Engineer: The target is a DsrE family protein from Desulfonatronospira: MKEVTVLIRDPEQQYEGLRTSLGLLLHATGVNMVMLDHEIAQLDEAFEDNMGFLDEMEGERYSNNQANVDKYEFKPIDKEGIYELVKKSDIVIPF

The starting minibinder is: GKSLIEELIEVFKEIESDPSKEEEFIDLFKELLKQGEGRKAMKEVKKVFQSMKEPSEAVIEAANEALDLVLNQ

Predicted structure:
Amino acid sequence: MKEVTVLIRDPEQQYEGLRTSLGLLLHATGVNMVMLDHEIAQLDEAFEDNMGFLDEMEGERYSNNQANVDKYEFKPIDKEGIYELVKKSDIVIPF
Amino acid sequence: GKSLIEELIEVFKEIESDPSKEEEFIDLFKELLKQGEGRKAMKEVKKVFQSMKEPSEAVIEAANEALDLVLNQ
């Protein structure tokens, strides 16, 4: 039973970060997926469906990129918020 | 009647004592995927899986396989 924060900065790894977040939700008690800096680079139906699935499985998703917040309903987060998530998490996984 | 998801969950729990039930579980899960119910079914599987204290290896493998099926559809 662990709280996990997944930090996704590399635009080419955004989908793999999402898949990893979903996989962790089967085992972890909490998963915080943070999309850093970049808007979703390749939004397709699979990506949209799996974001909805993350929400249904009660994962949390945040971004410091305002376009992600406005277009894709990510919760906004700033540097201080990211720091607090990382500090309270048992595991942090970067992409 | 019993819903297909209720049947799925019963079979999932039976894997603990009878690993051969994994095949039936996956067949039922694939049927639910065809009906567009894959996410809902997976949510229920997750709920049951996380309530187990020491799930068997067969149960873990079944849950992971079901998740892979949803993610790859």

All structures and binding effects here, however plausible, are computed rather than measured.

What does the binder swap Q50H do?

Analyst: It gives an equally good predicted binder, so the start remains the incumbent. On helix 3, glutamine hydrogen-bonds to the target backbone at L25, L26 and A28. Histidine drops the A28 bond but touches target M1, while binder K46 gains a bond to target M57's backbone, perhaps compensating.

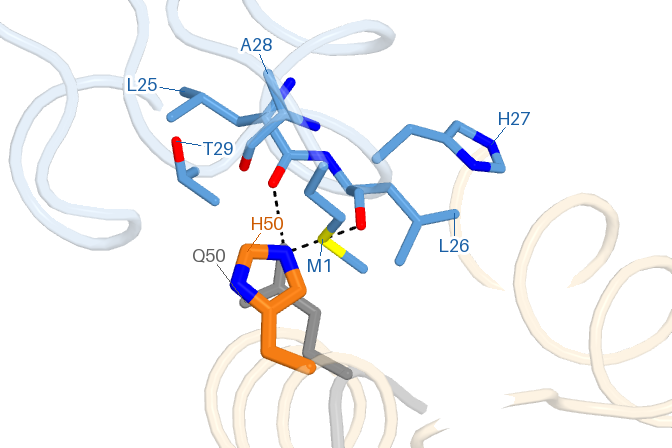
Q50H is shown near target L25, L26 and A28, with the old side chain gray, the new orange and the target blue. The close-ups each come from a single predicted structure, whose polar contacts are dashed; the description keeps to bonds found in a majority of the models.

Engineer: And K46M, on the same helix?

Analyst: That candidate is a far poorer predicted binder. Methionine still lies against target L25, L26 and M57, but binder Q50 loses its bonds to L26 and A28. Lysine's charged tip may help position the helix.

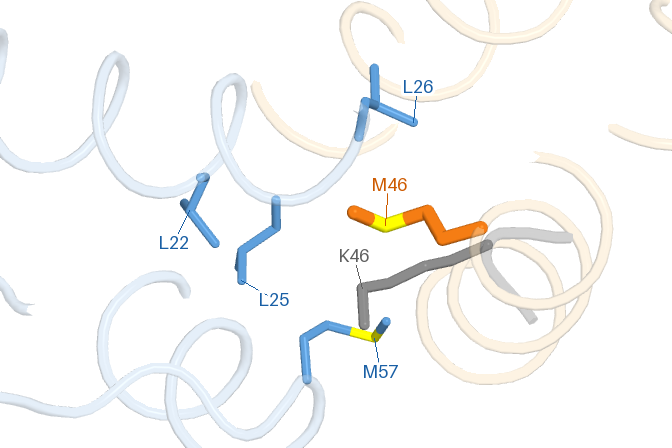
K46M is shown beside target L25, L26 and M57.

Engineer: What about F49L, Q50H and N64D together?

Analyst: They make a better predicted binder, which becomes the incumbent. Leucine keeps phenylalanine's contact with target L26 but leaves H27, and histidine bonds to the L25 and L26 backbone. On helix 4, aspartate retains the hydrogen bond to target H27, possibly as a stronger acceptor. No single swap can take the credit.

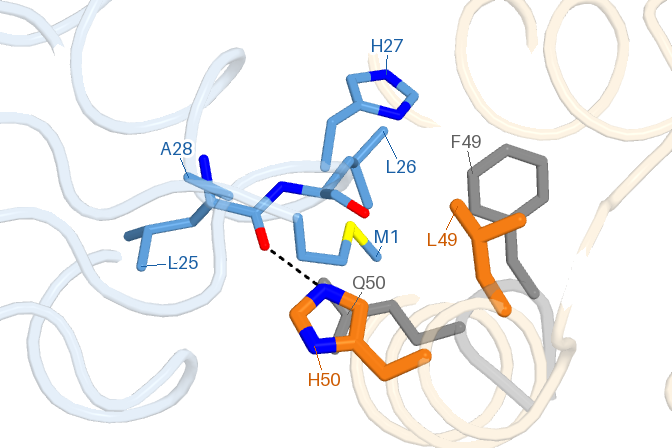
Q50H and F49L appear with target L25, L26 and H27.

Engineer: Next, R39K, H50K and A63F?

Analyst: The result is a much poorer predicted binder, with no reliable placement on the target. In the incumbent, R39 meets target D49 and F53, H50 holds the target backbone, and A63 grazes target L26. Phenylalanine might crowd that spot, though the other swaps could also be responsible.

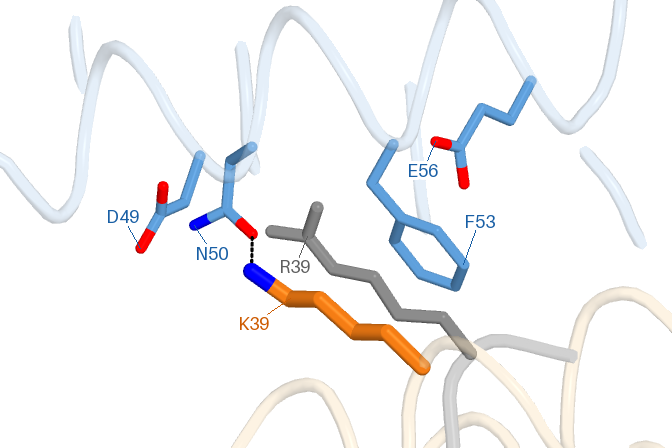
R39K is drawn with target D49, F53 and E56.

Engineer: How does V70I fare, on helix 4?

Analyst: It yields a better predicted binder and is carried forward. Both side chains rest against target F53, and isoleucine's extra carbon probably fills the space beside the ring more snugly.

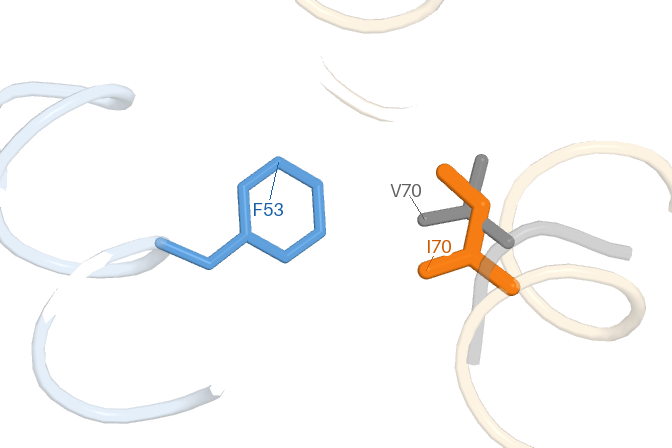
V70I is shown next to target F53.

Engineer: Then I70F with N72Q?

Analyst: This pair makes a far poorer predicted binder. Phenylalanine still reaches target F53 but may be too bulky, while the longer glutamine loses asparagine's hydrogen bond to target R19. Either could hurt.

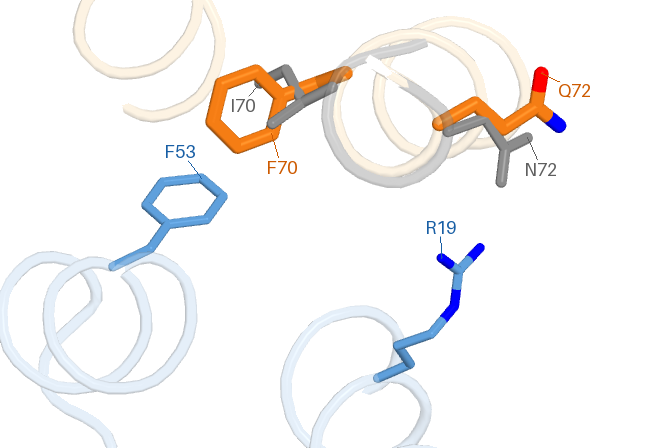
I70F and N72Q appear with target F53 and R19.

Engineer: What happens with K43S, L49P and H50R?

Analyst: A much poorer predicted binder emerges, and its position is uncertain. Beforehand, K43 only skims target E56 and M57, while L49 and H50 both contact target L26. Proline, lacking a backbone amide hydrogen, may disrupt helix 3, but its effect is not isolated.

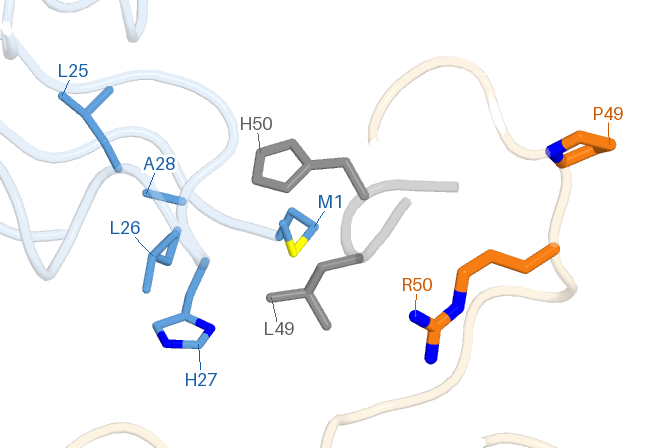
H50R and L49P are laid onto the earlier design's pose, near target L25, L26 and H27.

Engineer: And L67N with N72K?

Analyst: That is a far poorer predicted binder too. Leucine spans target L26 and F53, whereas asparagine gives up F53 and bonds to the L22 backbone, probably a bad trade on a greasy patch. Lysine hardly reaches target R19, whose like charge may repel it.

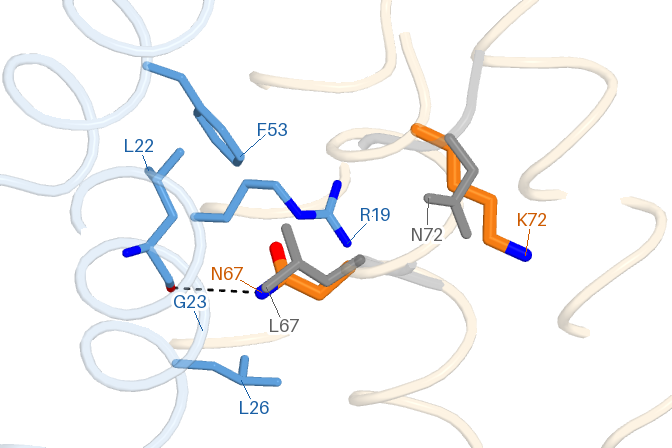
L67N and N72K are shown with target R19, L22, L26 and F53.

Engineer: How about R39K with K43I?

Analyst: Together they give a better predicted binder, the new incumbent. Lysine keeps the contact with target F53 and makes a bond to D49's backbone that the preceding design lacks. Isoleucine settles against target E56, which K43 only brushed. Helix 3 may sit closer through either swap or both.

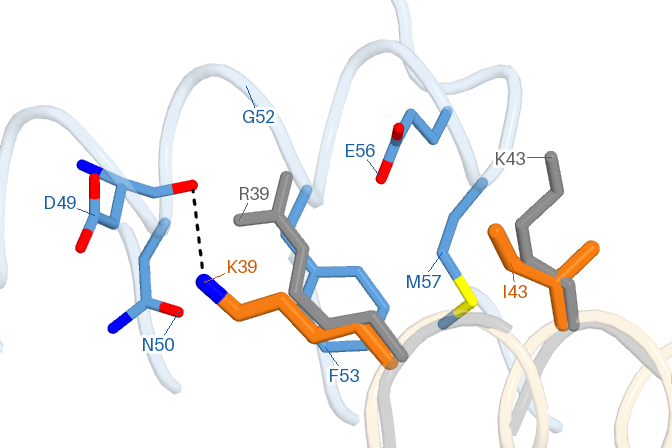
R39K and K43I appear beside target D49, F53 and E56.

Engineer: What does N72D do alone?

Analyst: The predicted binder is neither better nor poorer, so asparagine stays. The hydrogen bond to target R19 becomes a salt bridge, whose benefit may be offset by the cost of pulling water off the charges.

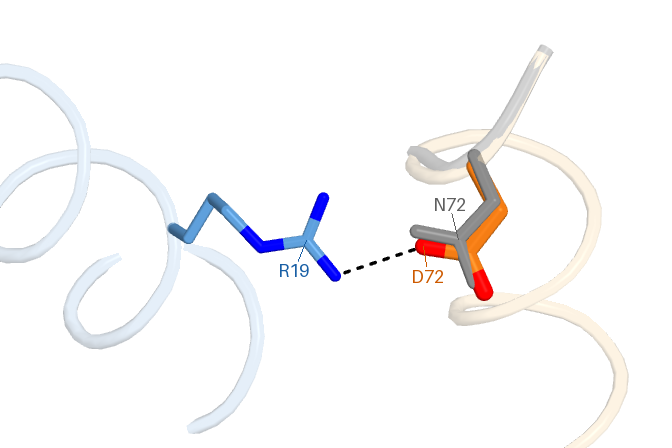
N72D is drawn with target R19.

Engineer: And K30G with Q35K, on helix 2?

Analyst: This candidate is a comparable predicted binder, and the incumbent stands. Neither position steadily touches the target before or after. Binder K39 loses its bond to target D49, apparently at little cost.

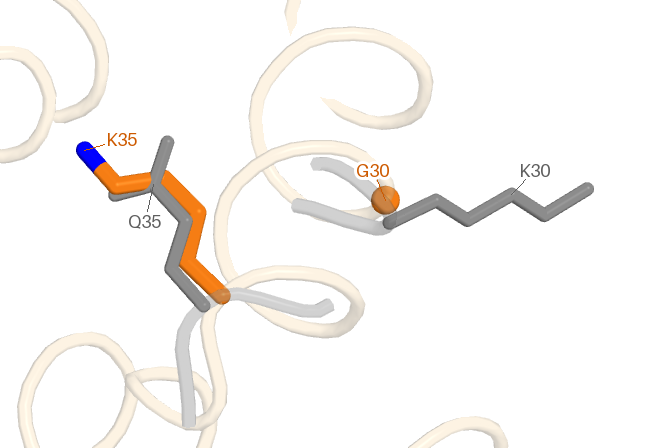
K30G and Q35K are shown with no target residue close enough to draw.

Engineer: What comes of L49I, H50F and L71Y?

Analyst: They produce a much poorer predicted binder. Isoleucine keeps target L26, and phenylalanine touches L26, A28 and T29 but cannot make histidine's hydrogen bonds. Tyrosine extends from target R19 to L22 and N50, while binder N72 loses its R19 bond. The added packing seemingly cannot replace those polar contacts.

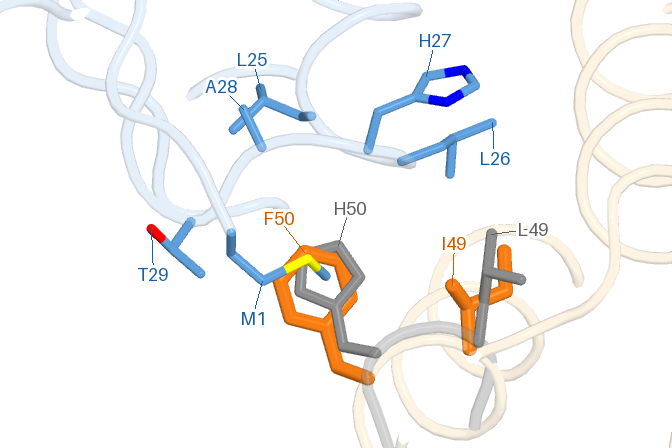
H50F and L49I appear near target L26, A28 and T29.

Engineer: And L71V by itself?

Analyst: Valine makes a poorer predicted binder. It still touches target R19, but the hydrogen bond from the binder's backbone disappears. A shorter, beta-branched residue may suit this helix end less well.

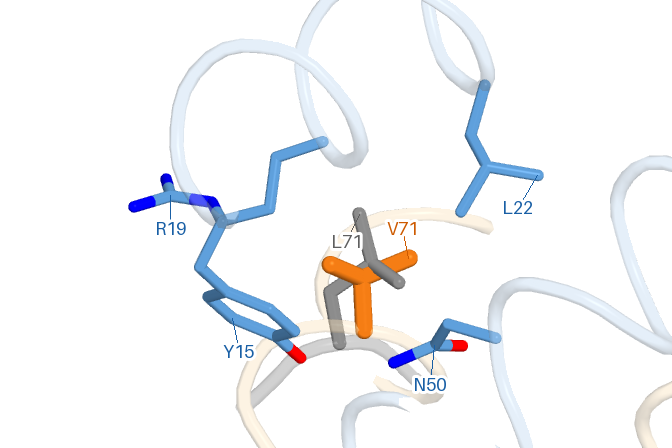
L71V is shown among target Y15, R19, L22 and N50.

Engineer: What about K46F with L71F?

Analyst: Far poorer as a predicted binder. F46 contacts target L25, M57 and E58 but lacks lysine's bond to the M57 backbone. F71 adds target L22 yet loses the backbone bond to R19. Binder H50 and N72 also shed hydrogen bonds, suggesting the rings displace their neighbours.

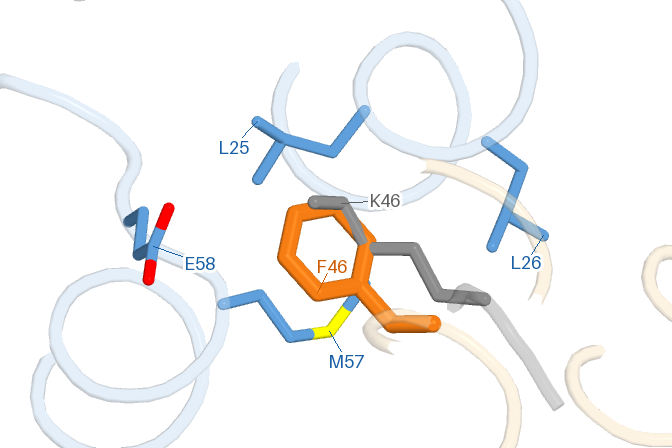
K46F is drawn beside target L25, M57 and E58.

Engineer: How do E7R and N72D compare with the incumbent?

Analyst: They leave it about as good a predicted binder, and neither is kept. Position 7, on helix 1, has no lasting target contact either way, and aspartate again pairs with target R19.

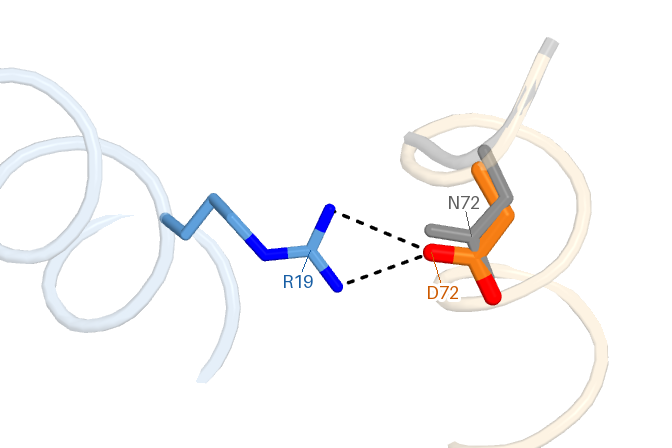
N72D appears alongside target R19.

Engineer: Suppose the swaps are K39R, I43K and L49V?

Analyst: Then it is a poorer predicted binder. Arginine trades the bond to target D49 for a salt bridge with E56, which lysine at 43 scarcely touches. The shorter valine nearly loses target L26. Because an earlier helpful pair is also undone, valine's share is unclear.

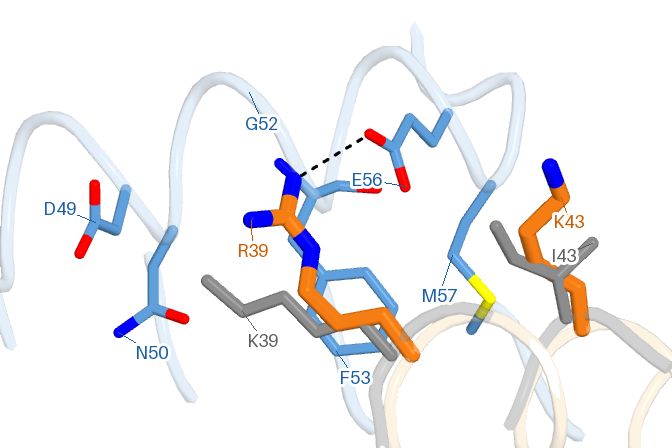
K39R and I43K are shown with target D49, F53, E56 and M57.

Engineer: And K39R and I43K with H50L?

Analyst: That also gives a poorer predicted binder. Here arginine retains target D49 and F53, and lysine retains E56. Leucine touches target H27 but forfeits histidine's bonds to L25 and L26, a plausible cost that cannot be separated from the reversions.

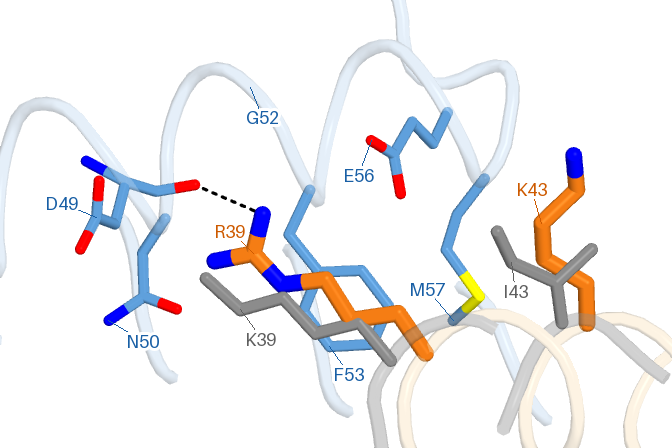
K39R and I43K appear near target D49, F53 and E56.

Engineer: What about K39I, I43K and N72D?

Analyst: This combination is a far poorer predicted binder. Isoleucine leans on target F53 and E56 without bonding to D49, lysine now bonds to E56's backbone, and aspartate loses hold of R19. Binder M42 and K46 also change partners, so the whole binder may have shifted.

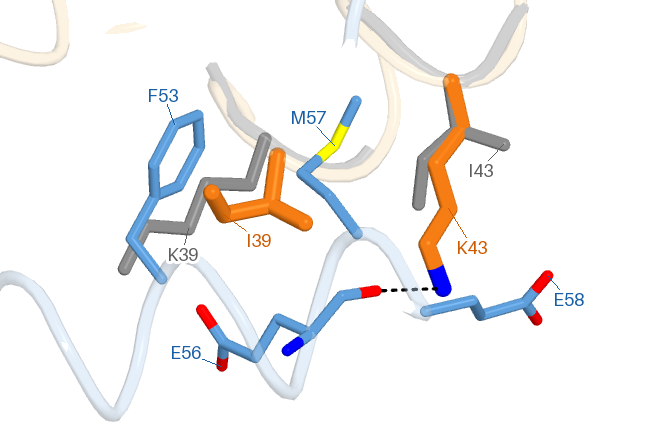
K39I and I43K are shown by target F53, E56 and M57, with the old binder laid onto the new pose.

Engineer: Which design is best overall?

Analyst: The incumbent carrying R39K, K43I, F49L, Q50H, N64D and V70I. It is a far better predicted binder than the start, with a confidently modelled interface: GKSLIEELIEVFKEIESDPSKEEEFIDLFKELLKQGEGKKAMIEVKKVLHSMKEPSEAVIEAADEALDLILNQ

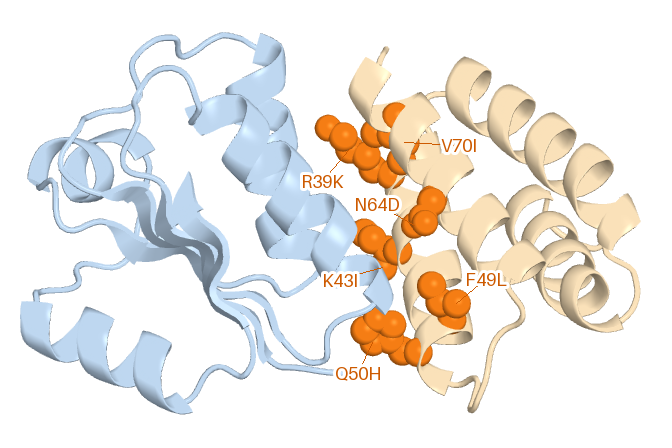
The final complex has the target in pale blue, the binder in pale orange and the changed side chains as orange spheres.

Engineer: So what does this target want from a binder?

Analyst: The predictions favor medium-sized hydrophobic side chains from helices 3 and 4 covering target L26 and F53: binder M42, L49, L67 and I70. Of these, only I70 has a gain shown in isolation.

Around that patch they favor hydrogen bonds. Binder K39, K46 and H50 reach the target's backbone, with I43 alongside against target E56, and binder D64 engages target H27. At target R19, binder position 71 prefers leucine to valine, and 72 accepts asparagine or aspartate.

The predictions argue against a nonpolar residue at binder position 46. More tentatively, since these swaps come in combinations, they disfavor nonpolar residues at 39 or 50, lysine or arginine at 50, proline at 49, a polar residue at 67, longer side chains at 72, and aromatic rings at 63, 70 or 71.